Q: How does an antibody grip a sheet whose exposed side chains mix charged, polar and aromatic groups? That is the problem posed by this PKD domain of human polycystin-1.

Target: GLVLWASSKVVAPGQLVHFQILLAAGSAVTFRLQVGGANPEVLPGPRFSHSFPRVGDHVVSVRGKNHVSWAQAQVRIVVLEAVSGL

Starting antibody Fv: VH: QVELVQSGAEVKKPGESLKISCKGSGYSFRKNETGWVRQAPGKGLEWMGEIEAELDDTEYSPSFQGQVTISADKSISTAYLQWSSLKASDTAMYYCARIRFTGVNVDYWGQGTLVTVSS VL: DIALTQPASVSGSPGQSITISCTGTSSDVGNDNYFSWYQQHPGKAPKLMIYEVSKRPSGVSNRFSGSKSGNTASLTISGLQAEDEADYYCSSVVGPRYLLVFGGGTKLTVL

This is the structural model for those sequences.
């Protein structure tokens, strides 16, 4: 199993969110990240950060892979406009 | 526009080598996975294997392991399927396929390359 | 040994609903939500109709729906039309690296 932890799942536009990929088991793991429909990216390690400039729901997906197996996890980040006067 | 464009039809004799190609455009080829699918005349779809070009990571379906070579040239956004010695049973339509990162499915297909192997 | 079993053919009349099944033949196939469905007209490349059991790509009619019970996935086509006549393939995954596999295909005839 693989779990994607996020520092917050509900944020303001542009707020930085910290993520950590948590493994139950596995060695020599390569991590890839996809935010929404963007091209996947190879991560240098299991921790990363991302900010979301637009209001709405954003799905963050990760895959951890080695020569034996892979696993995938997702988290939904909700971006809300802050309430303001005038 | 995402597009996968394959090389043209081939007519070959048994024992000849062949390398067919699939060029991806409208997306980052090197960051996405590409697979190959065989369809013999009048038959169903068979998954042959796939390649992740960025990491040069290739995986074959068991019945195709050692039968073909899947490779890529990420500098020209092109995947390849290659035989060192064709057999008559290799006569089929071959499709390249872009694999969706999530959901493990094919979201875009090439137009197909017909390979005919006969004496 | 086919990893995913589909009926060889199904038929229906215009306006009817039909369902095509796809069953994993062992405990190693169909235990997750990676079932997909492809439509193939004669002489053409397949087209993705359903992914992740029940999701539709943009541009696919809502007449097409997917579901799953245990290791059996189902594709349902409502309001059957002549252009729905085609071959339909399910797919899923096998093994710890999630290798894609296809079912044997189902020919849909619209009478």
């Amino acid at each position: 199993g693989l779990v994607l932890w996020a520092s917050s799942k509900v944020v303001a536009p542009g707020q930085l969110v910290h993520f950590q990929i948590l493994l139950a088991a596995g060695s020599a793991v390569t991590f890839r990240l996809q935010v929404g429909g963007a091209n996947p990216e190879v991560l240098p390690g299991p921790r990363f950060s991302h900010s979301f400039p637009r209001v709405g729901d954003h799905v963050v997906s990760v895959r951890g892979k080695n020569h034996v197996s892979w696993a995938q996890a997702q988290v939904r980040i909700v971006v809300l406009e802050a309430v303001s006067g005038l | 526009q995402v597009e996968l464009v394959q090389s043209g039809a081939e007519v070959k004799k048994p024992g000849e080598s062949l390398k067919i190609s699939c060029k991806g455009s409208g997306y980052s080829f090197r960051k996405n996975e590409t697979g190959w699918v065989r369809q013999a005349p009048g038959k169903g779809l068979e998954w042959m294997g796939e390649i992740e070009a960025e990491l040069d990571d290739t995986e074959y379906s068991p019945s195709f392991q050692g039968q073909v070579t899947i490779s890529a040239d990420k500098s020209i956004s092109t995947a390849y399927l290659q035989w060192s010695s064709l057999k008559a049973s290799d006569t089929a339509m071959y499709y390249c396929a872009r694999i969706r990162f999530t959901g493990v499915n094919v979201d875009y297909w090439g137009q197909g390359t017909l390979v005919t192997v006969s004496s | 040994d086919i990893a995913l079993t589909q009926p060889a053919s199904v038929s229906g009349s215009p306006g009817q609903s039909i369902t095509i099944s796809c069953t994993g033949t062992s405990s190693d196939v169909g235990n997750d939500n990676y079932f997909s469905w492809y439509q193939q007209h004669p002489g053409k490349a397949p087209k993705l109709m359903i992914y992740e059991v029940s999701k539709r790509p943009s541009g696919v009619s809502n007449r097409f729906s997917g579901s799953k019970s245990g290791n059996t996935a189902s594709l349902t086509i409502s309001g059957l039309q002549a252009e729905d006549e085609a071959d339909y393939y399910c797919s899923s995954v096998v093994g710890p690296r999630y290798l894609l596999v296809f079912g044997g295909g189902t020919k849909l005839t619209v009478l």

A: We can compare variants, each built on the working design, the best so far. Every structure and binding effect here is computed, not measured. Binder residues carry HC or LC, for heavy or light chain, and unprefixed residues are the target's. Numbering is sequential along each chain.

Q: HC D57 forms a salt bridge with K65, HC F101 lies against R32, Q34, P40, S61 and R63, and LC P96 touches S69 and W70. What would you expect from HC D57Q, HC F101E and LC P96W?

A: Expect far weaker binding, with no reliable pose predicted. Replacing a broadly contacting ring with a charge may be costly, though the lost salt bridge or bulky tryptophan could also matter.

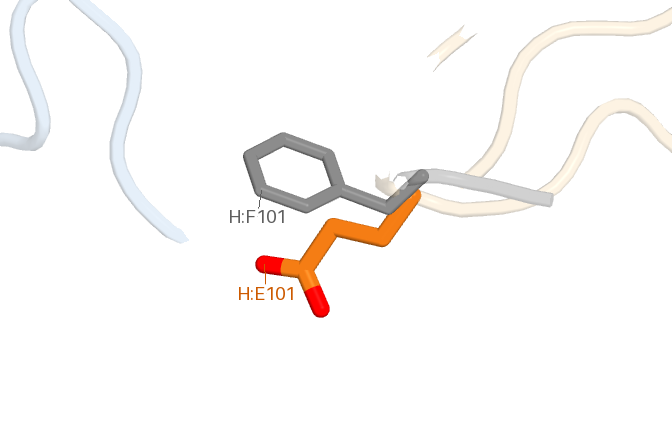
HC F101E, with the old binder overlaid on the new pose, old side chain gray and new orange; no target residue (otherwise blue) is near enough to draw. Each close-up shows one of several predicted models, with close polar atoms joined by dashes; some don't hold up in repeat predictions, and the text doesn't count them.

Q: HC S28 touches N39, HC E52 pairs with R32 and R63, and LC Y34 hydrogen-bonds to Q72. Would HC S28D, HC E52F and LC Y34F compromise the hold?

A: Yes, the predicted hold loosens slightly. HC D28 still touches N39, HC F52 rests against R32 and V42, and LC F34 grazes W70. New packing may partly offset the lost polar bonds.

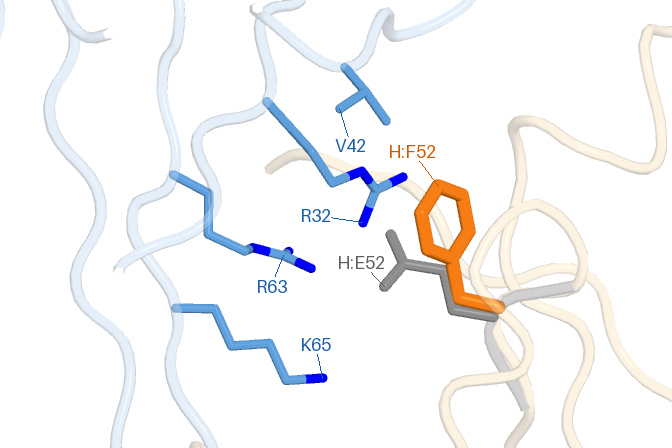
HC E52F with target R32, V42, R63 and K65.

Q: HC L55 rests on V42, LC Y34 bonds to Q72, and LC P96 touches S69 and bonds to W70's backbone. Are HC L55E, LC Y34F and LC P96G harmful or helpful?

A: Helpful, by prediction, and this becomes the working design. LC G96 keeps that backbone bond and adds another hydrogen bond to W70, while HC E55 and LC F34 make only glancing contacts. Elsewhere, HC E59 gains a salt bridge with K65. Glycine may let the loop settle against the strand, but its contribution isn't isolated.

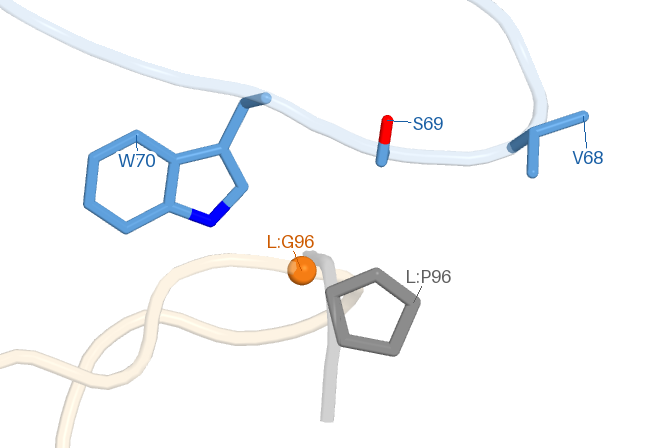
LC P96G with target V68, S69 and W70.

Q: HC K31 pairs with E41, HC V104 brushes R63, W70 and Q72, and LC F34 skims Q72 and Q74. What should I expect from HC K31E, HC V104Q and LC F34D?

A: Expect much weaker binding. No dependable pose emerges, but reversing the lysine's charge plausibly turns attraction to E41 into repulsion.

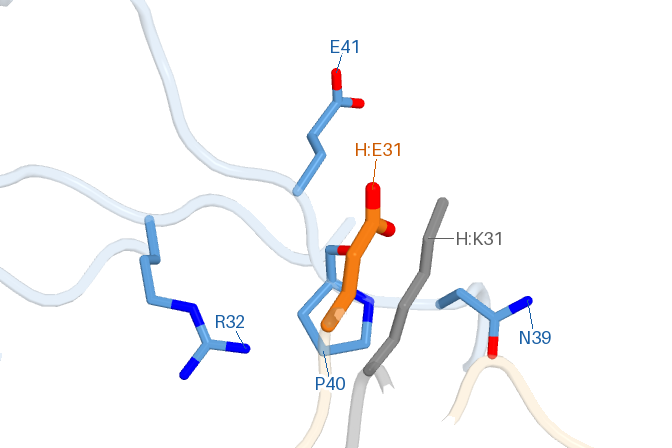
HC K31E with target R32, N39, P40 and E41.

Q: LC N31 has no stable contact, while LC V94 and LC G96 bond to W70 through their backbones. Would LC N31L, LC V94M and LC G96S weaken the grip?

A: Probably, though the prediction is uncertain. LC L31 finds no partner, and LC M94 and LC S96 lose those bonds, merely brushing W70. Larger side chains may shift this loop away from the strand.

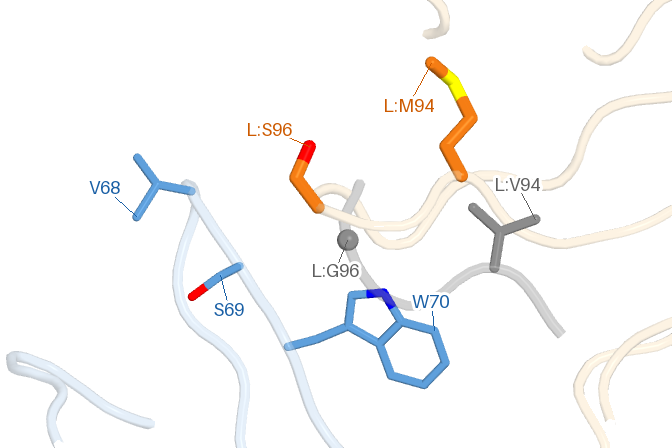
LC G96S and LC V94M with target V68, S69 and W70.

Q: HC N32 hydrogen-bonds to N39, HC F101 covers the patch around R32 and R63, and LC F34 skims Q72 and Q74. Do HC N32H, HC F101Q and LC F34Y hurt or help?

A: They hurt predicted binding badly, leaving no trustworthy pose. Glutamine probably cannot replace the ring's flat packing surface, and histidine may disrupt the bond to N39.

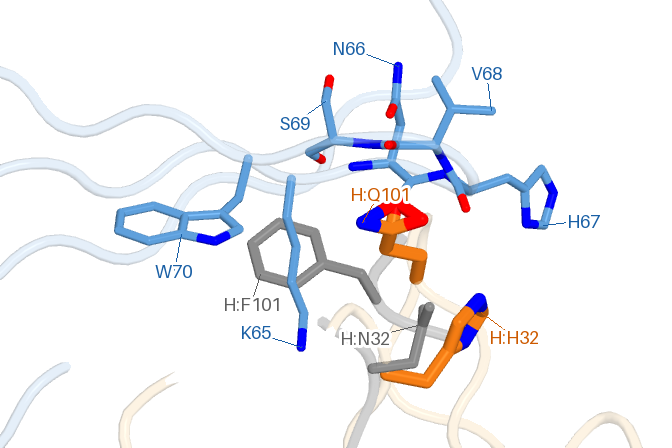
HC F101Q and HC N32H, old binder overlaid on the new pose, with target K65 through W70.

Q: HC E33 pairs with R32 and R63, HC D57 with K65, and HC V104 grazes R63, W70 and Q72. What would you expect of HC E33Q, HC D57Y and HC V104N?

A: Expect far weaker binding, without a reliable placement on the target. Removing two carboxylates likely leaves its basic cluster short of partners.

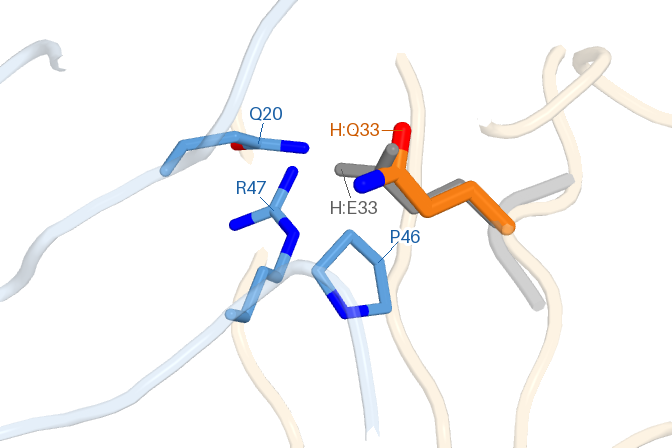
HC E33Q, old binder overlaid on the new pose, with target Q20, P46 and R47.

Q: HC S28 brushes N39, LC G96 bonds to W70, and LC L99 leans on that tryptophan. Would HC S28D, LC G96R and LC L99T compromise the hold?

A: Yes, severely in the prediction, which yields no credible pose. HC S28D appeared earlier in a variant that slipped only slightly, so suspicion falls on the light chain. Arginine may crowd the loop and adds positive charge near a basic surface, while threonine offers less nonpolar area.

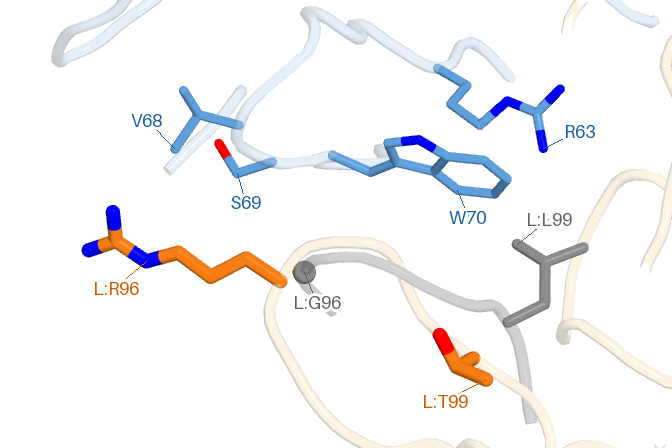
LC G96R and LC L99T with target R63, V68, S69 and W70.

Q: HC E55 just reaches V42, HC V104 skims R63, W70 and Q72, and LC N31 lacks a steady partner. Are HC E55L, HC V104M and LC N31R harmful or helpful?

A: Helpful, as modelled, and all three mutations carry forward. HC L55 again rests on V42, HC M104 and LC R31 lie against W70, and LC R31 also bonds to its backbone. LC F34 now meets W70 too. Longer side chains seem to enclose the indole better, while leucine suits the nonpolar V42.

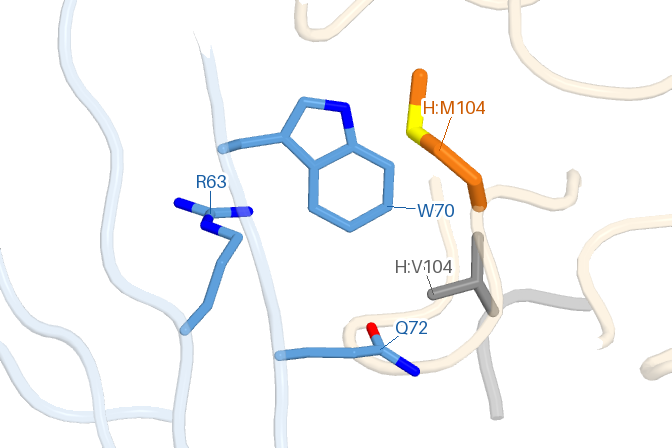
HC V104M with target R63, W70 and Q72.

Q: LC F34 sits against W70 and Q72, while LC G95 and LC L99 now make no lasting contact. What should I expect from LC F34Y, LC G95N and LC L99F?

A: Expect roughly unchanged binding, so the working design stays. LC Y34 adds a hydrogen bond to Q72, LC N95 and LC F99 find no partners, and LC R31 loses W70. Gain and loss may cancel.

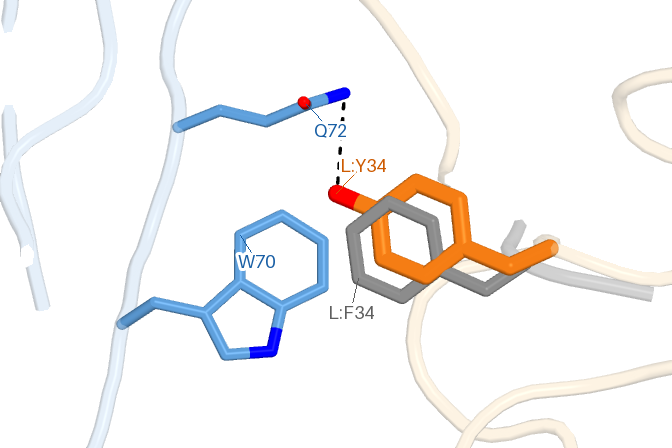
LC F34Y with target W70 and Q72.

Q: HC M104, LC R31 and LC F34 all contact W70. Would HC M104I, LC R31G and LC F34Y loosen the grip?

A: Unlikely; the predicted grip stays about the same, and the mutations aren't kept. HC I104 still meets W70, LC G31 loses contact, and LC Y34 only grazes W70 and Q72. HC E52 gains a salt bridge with R32, perhaps compensating. The light-chain arginine seems dispensable.

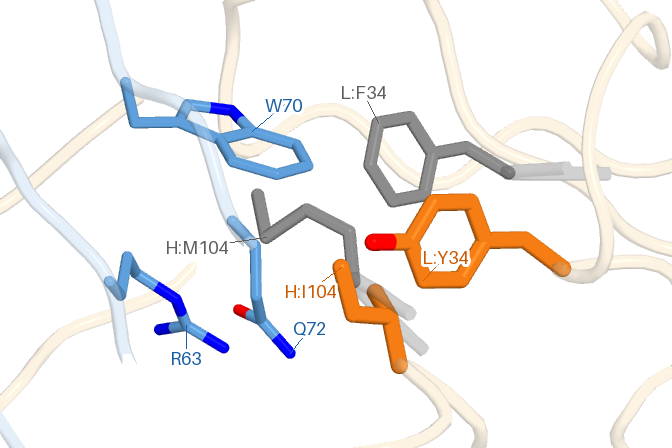
HC M104I and LC F34Y with target R63, W70 and Q72.

Q: HC E52 leans on R32, HC T102 brushes Q34, S61, Q72 and Q74, and HC V106 has no stable contact. Do HC E52D, HC T102V and HC V106F hurt or help?

A: They help predicted binding, giving a new working design. HC D52 and nearby HC E54 form salt bridges with R32, although HC E33 loses its own. HC V102 settles against Q74. The shorter acid may fit R32 better, and valine trades a hydroxyl for a methyl that can pack. HC F106 has no steady contact to explain any contribution.

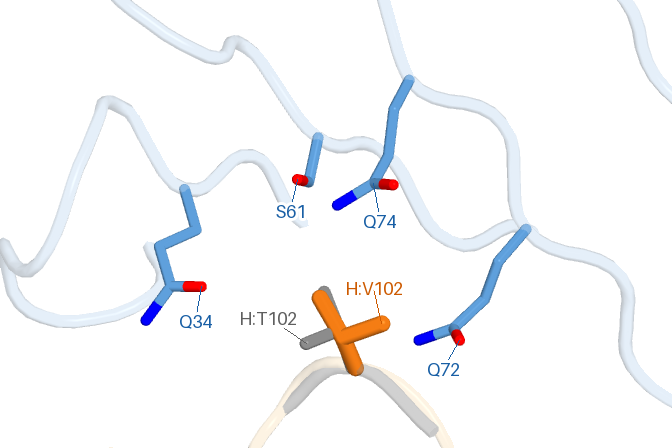
HC T102V with target Q34, S61, Q72 and Q74.

Q: HC D52 pairs with R32, LC F34 touches W70, and LC F35 lacks a steady target partner. What would you expect from HC D52E, LC F34Y and LC F35V?

A: Expect weaker binding. LC Y34 bonds to Q72, but HC E52 only leans on R32 and HC E54 loses its bridge, though HC E33 regains one. This fits a preference for aspartate, yet LC V35, still without target contact, could disturb the antibody's own packing.

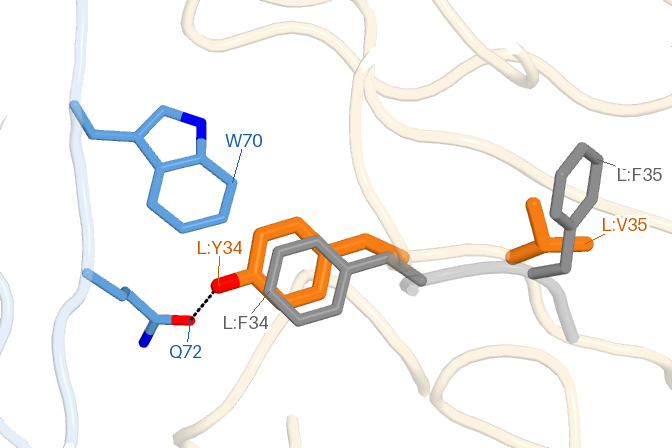
LC F34Y and LC F35V with target W70 and Q72.

Q: HC K31 pairs with E41, HC F101 spans its patch around R32 and R63, and LC F34 touches W70. Would HC K31S, HC F101Q and LC F34Y compromise the hold?

A: Yes, the computed hold is far weaker, with no convincing pose. Tyrosine has been tolerated before, so losing the heavy-chain ring, the salt bridge or both is the likelier cause.

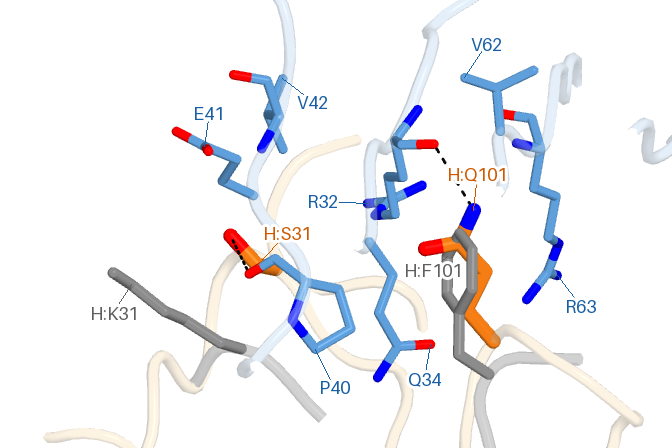
HC F101Q and HC K31S with target R32, Q34, P40, E41, V42, V62 and R63.

Q: HC R30 grazes R32, HC E59 hydrogen-bonds to H67, and HC V102 rests on Q74. Are HC R30E, HC E59Q and HC V102N harmful or helpful?

A: Harmful, the prediction suggests. HC E30 still grazes R32 and HC Q59 still bonds to H67, but HC N102 leaves Q74 to bond with S61. Contacts with N39 and V42 also disappear, so the new bond may not repay the losses.

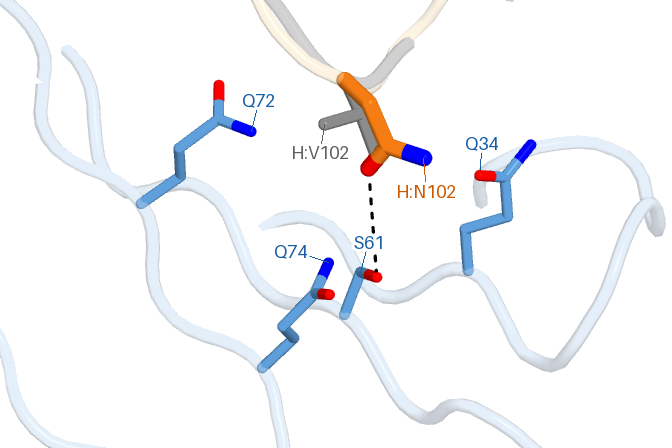
HC V102N with target Q34, S61, Q72 and Q74.

Q: Which design ranks highest overall?

A: The one carrying HC E52D, HC T102V, HC V104M, HC V106F, LC N31R, LC Y34F and LC P96G. It is predicted to bind far better than the start, with moderate confidence in its interface.

Its sequence: VH: QVELVQSGAEVKKPGESLKISCKGSGYSFRKNETGWVRQAPGKGLEWMGEIDAELDDTEYSPSFQGQVTISADKSISTAYLQWSSLKASDTAMYYCARIRFVGMNFDYWGQGTLVTVSS VL: DIALTQPASVSGSPGQSITISCTGTSSDVGRDNFFSWYQQHPGKAPKLMIYEVSKRPSGVSNRFSGSKSGNTASLTISGLQAEDEADYYCSSVVGGRYLLVFGGGTKLTVL

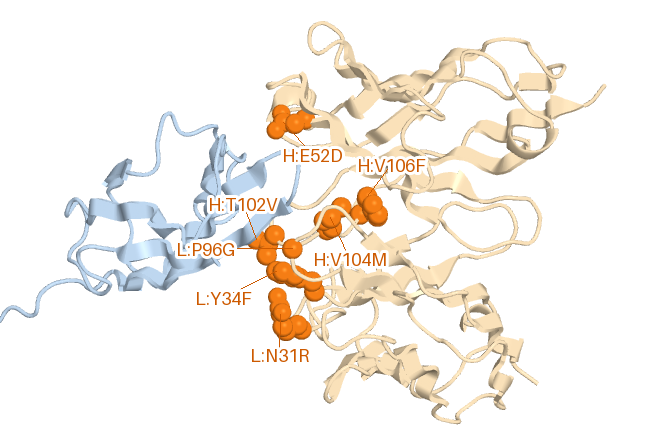
The final complex, target pale blue and binder pale orange, with side chains that differ from the start as orange spheres.

Q: What does this target want from a binder?

A: The predictions favor acids at HC 33, HC 52, HC 54 and HC 57 facing R32, R63 and K65, with HC K31 opposite E41. They favor the ring of HC F101 across the sheet and a small nonpolar residue at HC 102. Around W70, they favor hydrophobic packing from HC 104, an aromatic ring at LC 34, and glycine at LC 96 for backbone bonding.

They disfavor polar replacements for HC F101, neutralizing the acids, removing the positive charge at HC 31, and bulk at LC 96. Because the mutations come in groups, each preference remains an inference.